User: The target is FAD synthase and the binder is a nanobody, each numbered sequentially along the chain shown.
Target sequence: MKKVIAFGTFDHFHAGHESYLRQARELGEHLTVIIARDETVERLKGRRPDYSERERRKAVMRSGIAERVVLGQHGDKYAVLLKYKPDVIALGYDQFAFTIRLKKFLIDNGMDAKIVRLEPYKPEVHKTSIIRTQKLAGLEQAV
Starting nanobody: EVQLVESGGGVVQPGGSLRLSCVASRIDVSERSMAWYRQTPGNQRDWLATIFKGGSISYADSVKGRFTVSRDNAKNTVYLQMNSLRPEDTALYYCRDLNSDYWGQGTLVTVSS

In silico complex, binder last:
């Protein structure tokens, strides 16, 4: 069973986050998503997310895409890799800062997980989803 | 393109049961992660359950213990068995192929006395 781990903040969960998670899911059979803690985001970005870490976790859980959605650990952002021992680590194209020390961490801990960088969201390739969304809006008006 | 057709919706009294079906074409449901959602007017879609291609199953807390997802590979169909239905379960129910982001058209479930 190939285990995939993906990281993110997932504030204001949207189609781009869904695309990211679906790409990550395709890399294996089991997807664990790690939600950045409020204090971690504040330390790195200078402000807290608009939604709490528990609200952001719930939003990702309710997407239905991942088997496991957990909060990150305080302080040590890579400690979760020792706990879940993934075969693949999926990263967004814009998660450069997270990657800087990741490779060294894997080597230092004897881990051979593959790092895969995912493509940005491309709305044009989701024409069928747009049609279904328009149809749903019509049904809502009728109800 | 993928087509998903939901059926089995209808009017049922509180405490009743319904089984929804999602028949797929141009995909093999045994090789897909398939999910059920529902939606009421003015609200976001609520995720209900996923049956992953690896065979694991996840449920939303609001339906755990009442709803069961399954699939029949010979019929290329995913089911949602809904028991102990409540008025708040009234919604338009959708199935979704998570691998290709295709949605069905929905089937309406109304729970009222």
């Amino acid at each position: 069973m190939k285990k995939v781990i993906a990281f993110g903040t997932f504030d204001h969960f949207h189609a781009g986050h869904e695309s990211y998670l679906r790409q990550a899911r395709e890399l294996g059979e089991h997807l664990t998503v790690i939600i950045a803690r409020d204090e971690t985001v504040e330390r790195l970005k200078g402000r807290r997310p608009d939604y709490s870490e528990r609200e952001r976790r719930k939003a990702v859980m309710r997407s239905g895409i991942a088997e496991r959605v957990v909060l990150g650990q305080h302080g040590d952002k890579y400690a979760v890799l020792l706990k879940y021992k993934p075969d693949v680590i999926a990263l967004g194209y814009d998660q450069f800062a997270f990657t800087i020390r990741l490779k060294k961490f894997l080597i230092d801990n004897g881990m051979d997980a593959k790092i895969v960088r995912l493509e940005p969201y491309k709305p044009e390739v989701h024409k069928t989803s747009i049609i279904r969304t328009q149809k749903l809006a019509g049904l809502e008006q009728a109800v | 393109e993928v087509q998903l057709v939901e059926s089995g919706g209808g009017v049922v009294q509180p405490g009743g049961s319904l089984r929804l079906s999602c028949v797929a074409s141009r995909i093999d449901v045994s090789e897909r992660s398939m999910a059920w959602y529902r939606q009421t007017p003015g609200n976001q879609r609520d995720w209900l359950a996923t049956i992953f291609k690896g065979g694991s199953i996840s449920y939303a807390d609001s339906v755990k213990g009442r709803f069961t997802v399954s699939r029949d590979n010979a019929k290329n169909t995913v089911y949602l068995q809904m028991n102990s239905l409540r008025p708040e379960d009234t919604a338009l129910y959708y199935c979704r192929d998570l691998n290709s982001d295709y949605w069905g058209q929905g089937t309406l479930v109304t729970v009222s006395s």
Everything here, the structures as well as the verdicts on binding, comes from computation; nothing has been measured at the bench. In the first round, the binder's F52, in CDR2, becomes leucine: F52L. How does that compare with the starting design?

Reply: F52L is expected to be a much weaker binder, so the starting design stays the incumbent. There, the binder's F52 lies against the target's R25, I65, A66 and E67. With L52 the model no longer settles on a reliable placement, so no replacement contacts can be read. A likely reason is that leucine is greasy but lacks the broad, flat aromatic ring that covers this patch.

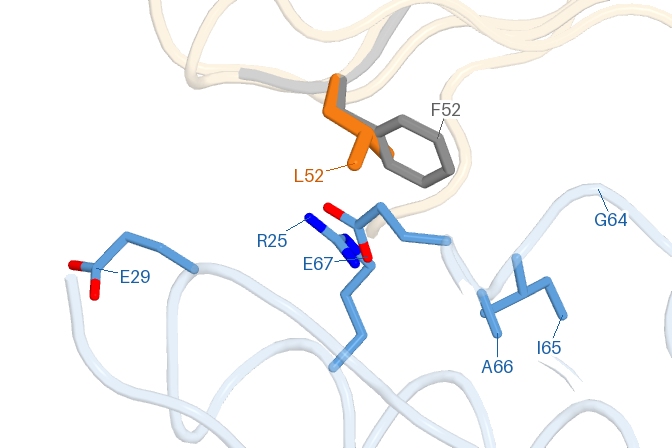
Close-up of F52L laid onto the earlier pose, with the old side chain in gray, the new one in orange and target residues, including R25, I65, A66 and E67, in blue. These views use one predicted model apiece and draw its polar contacts as dashes; the text counts only contacts that most of the models share.

User: What if the ring is kept and a hydroxyl added? The next round is F52Y, on the same incumbent.

Reply: F52Y is disfavored by the calculation, by a plain margin, and is not carried forward. The phenylalanine it replaces has the same four target neighbors as before: R25, I65, A66 and E67. Y52 keeps the aromatic ring, yet its placement is uncertain too. The added hydroxyl may be the problem, since it brings polarity to a spot that a purely nonpolar ring was filling.

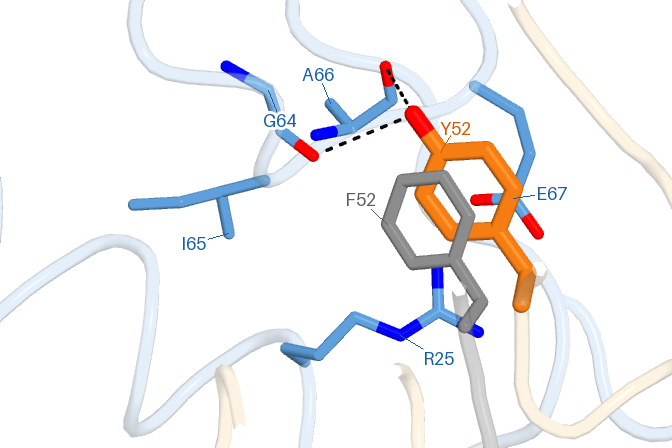
Close-up of F52Y near the target's R25, G64, I65, A66 and E67.

User: Now a move to CDR3. The binder's S100 has no lasting contact with the target. What does S100G do?

Reply: S100G ranks higher, a clear gain, and becomes the incumbent. The contacts don't explain why: S100 touches nothing steadily on the target, and neither does G100. The binder's pose does shift. Glycine gives a loop more freedom, which may let CDR3 settle differently, but that is only an inference.

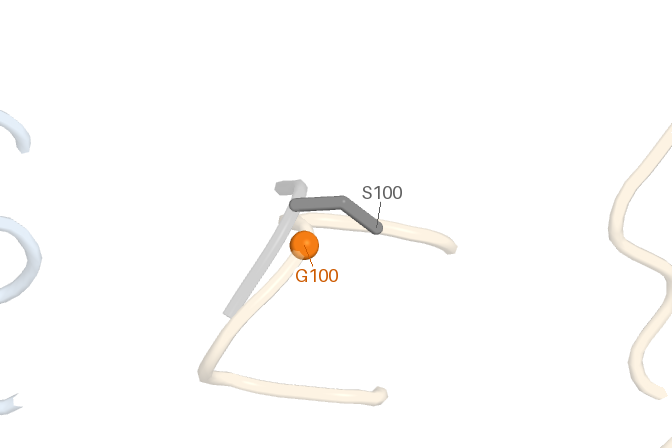
Close-up of S100G, where no target residue is near enough to be drawn.

User: With G100 in place, the neighboring D101 is next. It pairs its negative charge with the target's R22 and also rests against it. What happens with D101N?

Reply: Computed binding stays about level, so D101N is not adopted and the incumbent keeps D101. N101 still rests against the target's R22, but without a negative charge it cannot keep the salt bridge. The pose also shifts. Asparagine is almost the same size as aspartate, which may be why the contact with R22 survives; the predictions suggest that losing this one charge pair costs little overall.

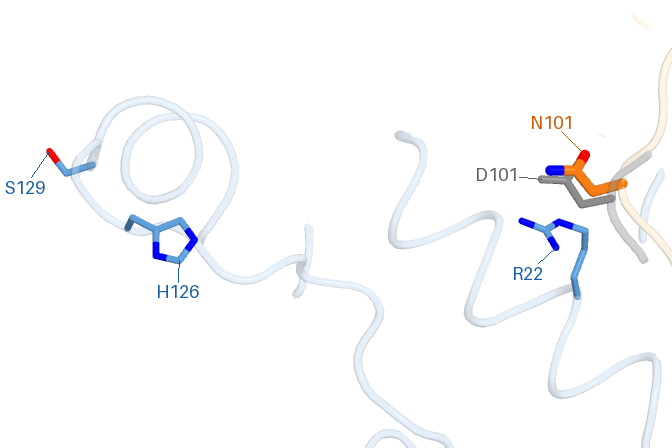
Close-up of D101N beside the target's R22, H126 and S129.

User: The next round makes two replacements together: F52V in CDR2 and L98F in CDR3. L98 sits against the target's I65. How does the pair do?

Reply: The pair underperforms in silico by a wide margin, and the incumbent is unchanged. Before the replacements, F52 covers the target's R25, I65, A66 and E67, while L98 adds its own contact with I65. Afterwards neither V52 nor F98 has a trustworthy position. Valine is much smaller than phenylalanine and may leave the patch poorly covered, but the two changes came together, so the damage can't be divided between them.

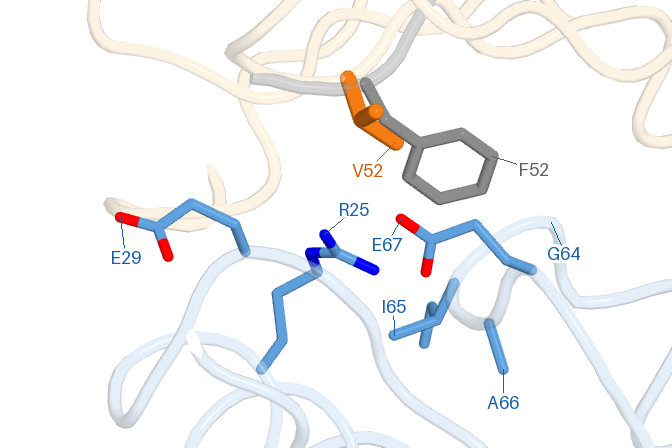
Close-up of F52V laid onto the earlier pose, near the target's R25, I65, A66 and E67.

User: Staying in CDR2, the binder's S58 only grazes the target's E67. What does S58D do there?

Reply: S58D is expected to be a far weaker binder and is dropped. The serine was contributing little, just that light touch on the target's E67. With D58 the predicted complex loses its definition. Charge offers a simple explanation: aspartate and the target's E67 are both negative, so they would tend to repel each other.

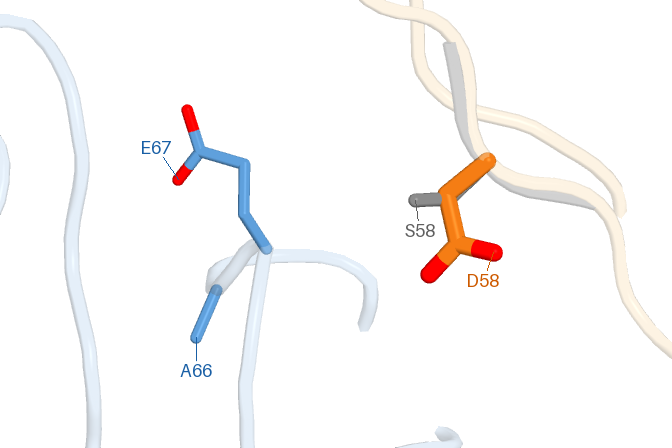
Close-up of S58D laid onto the earlier pose, near the target's A66 and E67.

User: Next is the binder's R96, in CDR3. It forms a salt bridge with the target's E18, although the target's R22, also positive, is close by. Does R96Q help by removing that clash of like charges?

Reply: No, computed binding goes down sharply, and R96 stays. The replacement would ease the tension with the target's R22, but it also gives up the charge pairing with E18, and Q96 has no dependable placement in the model. Glutamine is polar but neutral, so the likeliest reading is that the attraction to E18 is worth more than the relief from R22.

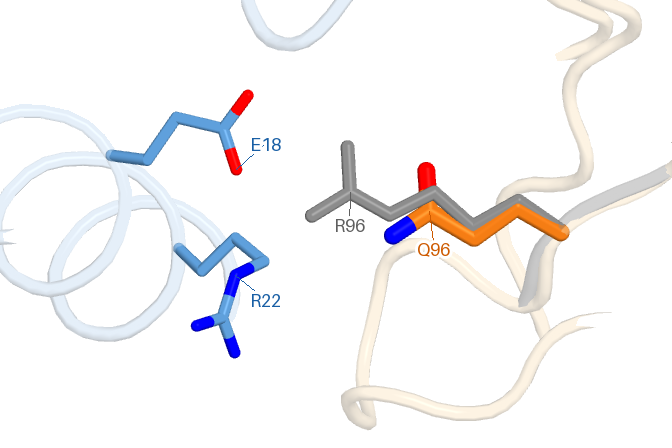
Close-up of R96Q laid onto the earlier pose, near the target's E18 and R22.

User: Another double replacement in CDR3: L98I with N99G. L98 contacts the target's I65, and N99 hydrogen-bonds to the target's E26. What is the result?

Reply: Together they outperform the incumbent in silico by a large margin, and both are carried forward. I98 keeps the contact with the target's I65 and adds one with R22. G99 gives up the hydrogen bond to E26, leaving only faint contact with R22 and E26. As the pose shifts, the binder's R32, in CDR1, gains a salt bridge with E26, while S33 loses its hydrogen bond to R25. The new charge pair may make up for what N99 gave, but nothing here separates the effect of I98 from that of G99.

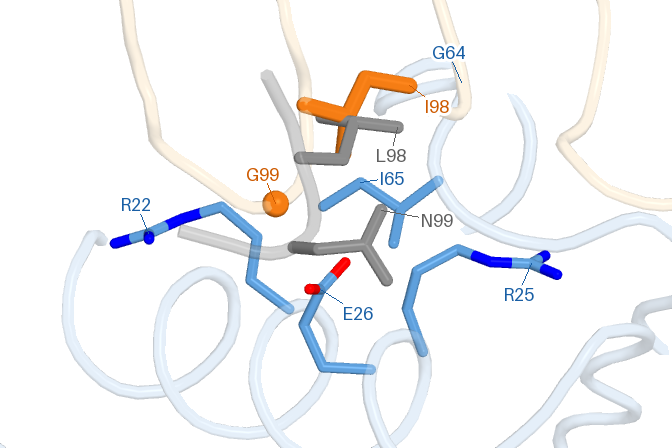
Close-up of L98I and N99G near the target's R22, R25, E26, G64 and I65.

User: So the incumbent now has I98, G99 and G100. The next round changes I98Q and Y102W together; Y102, late in CDR3, has no lasting target contact. How do they fare?

Reply: This pair ranks much lower, and neither replacement is kept. I98 had been resting against the target's R22 and I65; Q98 and W102 are both left without a reliable position. Polar glutamine is a poor match for the nonpolar I65, which may contribute. Because W102 arrived at the same time, its share of the loss is unknown.

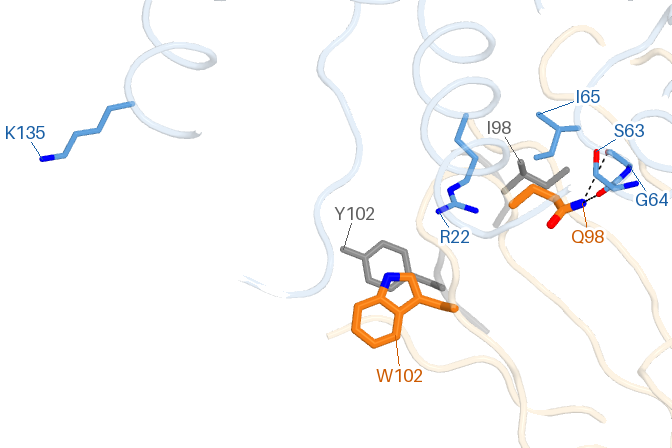
Close-up of I98Q and Y102W, with the target's R22, S63, G64, I65 and K135 drawn.

User: F52Y returns, this time on the improved incumbent and paired with Y102L. Does the new setting change the verdict?

Reply: The pair is still disfavored by the calculation, by a plain margin, so F52 and Y102 both remain. This time Y52 is clearly placed. It hydrogen-bonds to the backbone of the target's G64 and A66 and stays against I65, A66 and E67, but F52's contact with R25 is gone. L102, like Y102, touches nothing steadily. The extra hydrogen bonds evidently don't rescue the pair; the hydroxyl's polarity may again be a cost, though Y102L could share the blame.

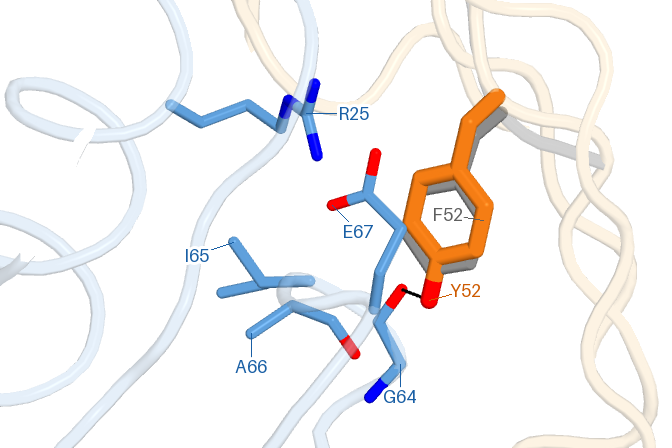
Close-up of F52Y near the target's R25, G64, I65, A66 and E67.

User: What about reversing the charge at position 96 with R96E?

Reply: R96E is expected to bind far more weakly, and the incumbent keeps its arginine. R96 was paired with the target's E18 while sitting near the like-charged R22. E96 could in principle attract R22, but the model finds no convincing arrangement for it. Placing a negative side chain near the negative E18 probably replaces attraction with repulsion.

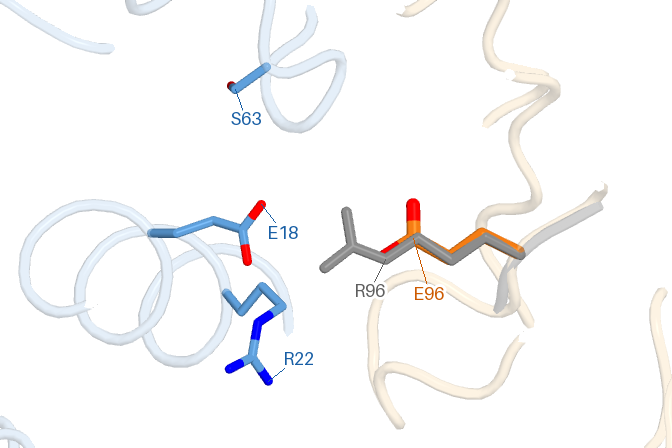
Close-up of R96E laid onto the earlier pose, near the target's E18, R22 and S63.

User: Y102 has been changed only alongside other residues so far. What does Y102G do by itself?

Reply: Alone, Y102G ranks far lower, and Y102 stays. Neither the tyrosine nor the glycine holds a steady target contact, so the effect looks indirect. The pose shifts: I98 comes away from the target's R22, and D101 loses its contact with R22 and its closeness to the like-charged E18. G100 gains a hydrogen bond from its own backbone to R22, evidently not enough to compensate. Losing a large side chain for a flexible glycine may unsettle the loop.

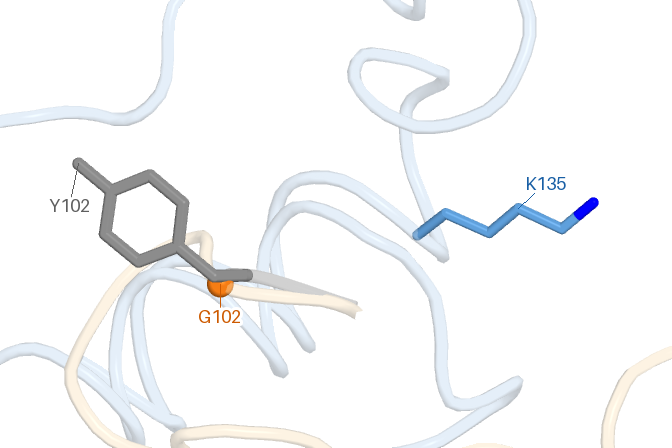
Close-up of Y102G, with the target's K135 drawn.

User: D101 now rests against the target's R22 and R132, with the like-charged E18 nearby. Could a large aromatic do better there, as in D101W?

Reply: D101W underperforms in silico by a wide margin and is set aside. The aspartate's contacts with R22 and R132 are not replaced by anything the model can place with assurance. Tryptophan is far bulkier than aspartate, so it may simply not fit. That agrees with the earlier round, in which the similarly sized N101 left the ranking about level.

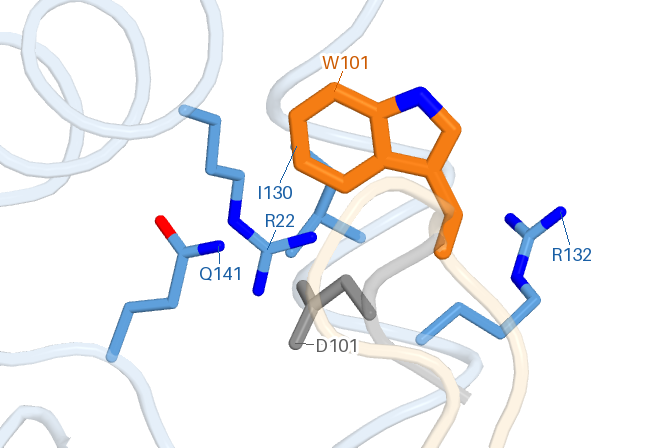
Close-up of D101W near the target's R22, I130, R132 and Q141.

User: Back to position 58 in CDR2, where S58 now has no steady target contact. What does S58N do?

Reply: S58N is favored by the calculation, a clear improvement, and N58 joins the incumbent. Its side chain hydrogen-bonds to the backbone of the target's A66 and E67, where serine offered nothing lasting. The pose shifts and F52 loses its contact with R25, a cost that the gain appears to outweigh. Asparagine is longer than serine and, unlike aspartate, carries no charge to repel E67.

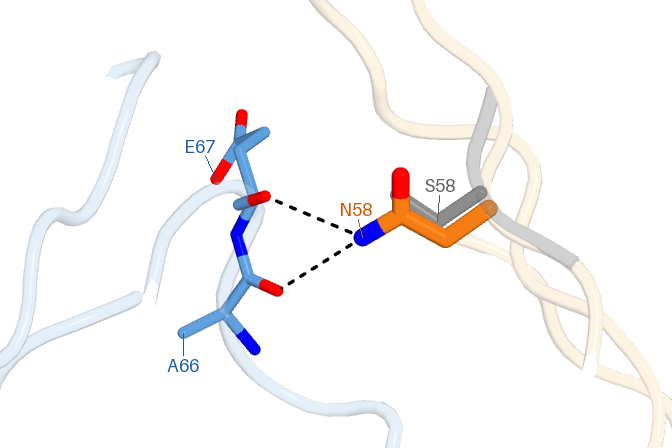
Close-up of S58N near the target's A66 and E67.

User: With N58 in place, F52 still covers the target's I65, A66 and E67. How does F52H compare?

Reply: F52H is expected to be a weaker binder, by a plain margin, so F52 stays. H52 hydrogen-bonds to the target's R25 and keeps contact with A66 and E67, but it loses I65, and N58 drops its hydrogen bond to the backbone of A66. Histidine is aromatic but more polar than phenylalanine, which may make it a poorer partner for I65.

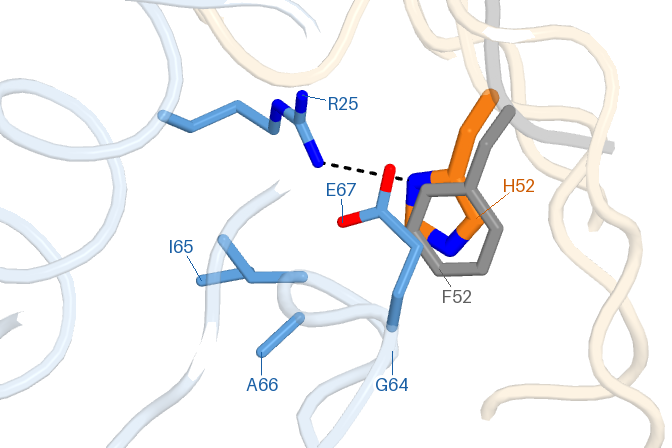
Close-up of F52H near the target's R25, G64, I65, A66 and E67.

User: Which design comes out on top, then?

Reply: The best design is the incumbent from the S58N round. It carries S58N, L98I, N99G and S100G, and it ranks far above the starting nanobody.
Final nanobody: EVQLVESGGGVVQPGGSLRLSCVASRIDVSERSMAWYRQTPGNQRDWLATIFKGGSINYADSVKGRFTVSRDNAKNTVYLQMNSLRPEDTALYYCRDIGGDYWGQGTLVTVSS

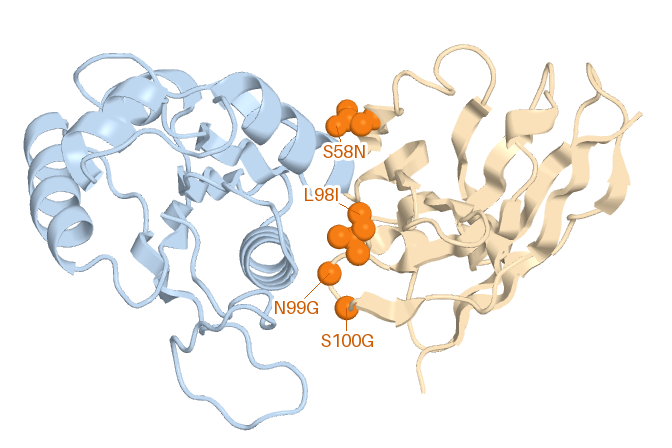
The whole final complex, with the target in pale blue, the binder in pale orange and the side chains that differ from the start as orange spheres.

User: What does this target want from a binder?

Reply: The predictions favor a nonpolar aromatic at position 52, set against the target's I65, A66 and E67. Phenylalanine outranks leucine, tyrosine and histidine there, so both losing the ring and adding polarity look unwise. Beside it, position 58 suits a neutral side chain that can hydrogen-bond to the backbone of A66 and E67. Asparagine does this; aspartate, next to the negative E67, should be avoided.

In CDR3, position 96 calls for a positive charge to pair with the target's E18, since both neutral glutamine and negative glutamate rank far lower. Position 98 appears to suit a branched aliphatic such as isoleucine, against I65 and R22, though every change there came with another. Glycine at 100 is favored for reasons the contacts don't show, and glycine at 99 was tested only together with I98.

Position 101 tolerates aspartate or asparagine near R22, but not bulky tryptophan. Y102 is worth keeping despite having no steady contact, because glycine there is predicted to be very costly.

The final model also shows the binder's R32 paired with the target's E26, W47 against R62 and G64, and Y37, T50 and K53 hydrogen-bonding to the backbone of S63, G64 and G28. None of these five was varied, so they are sensible to preserve, but their individual worth remains untested.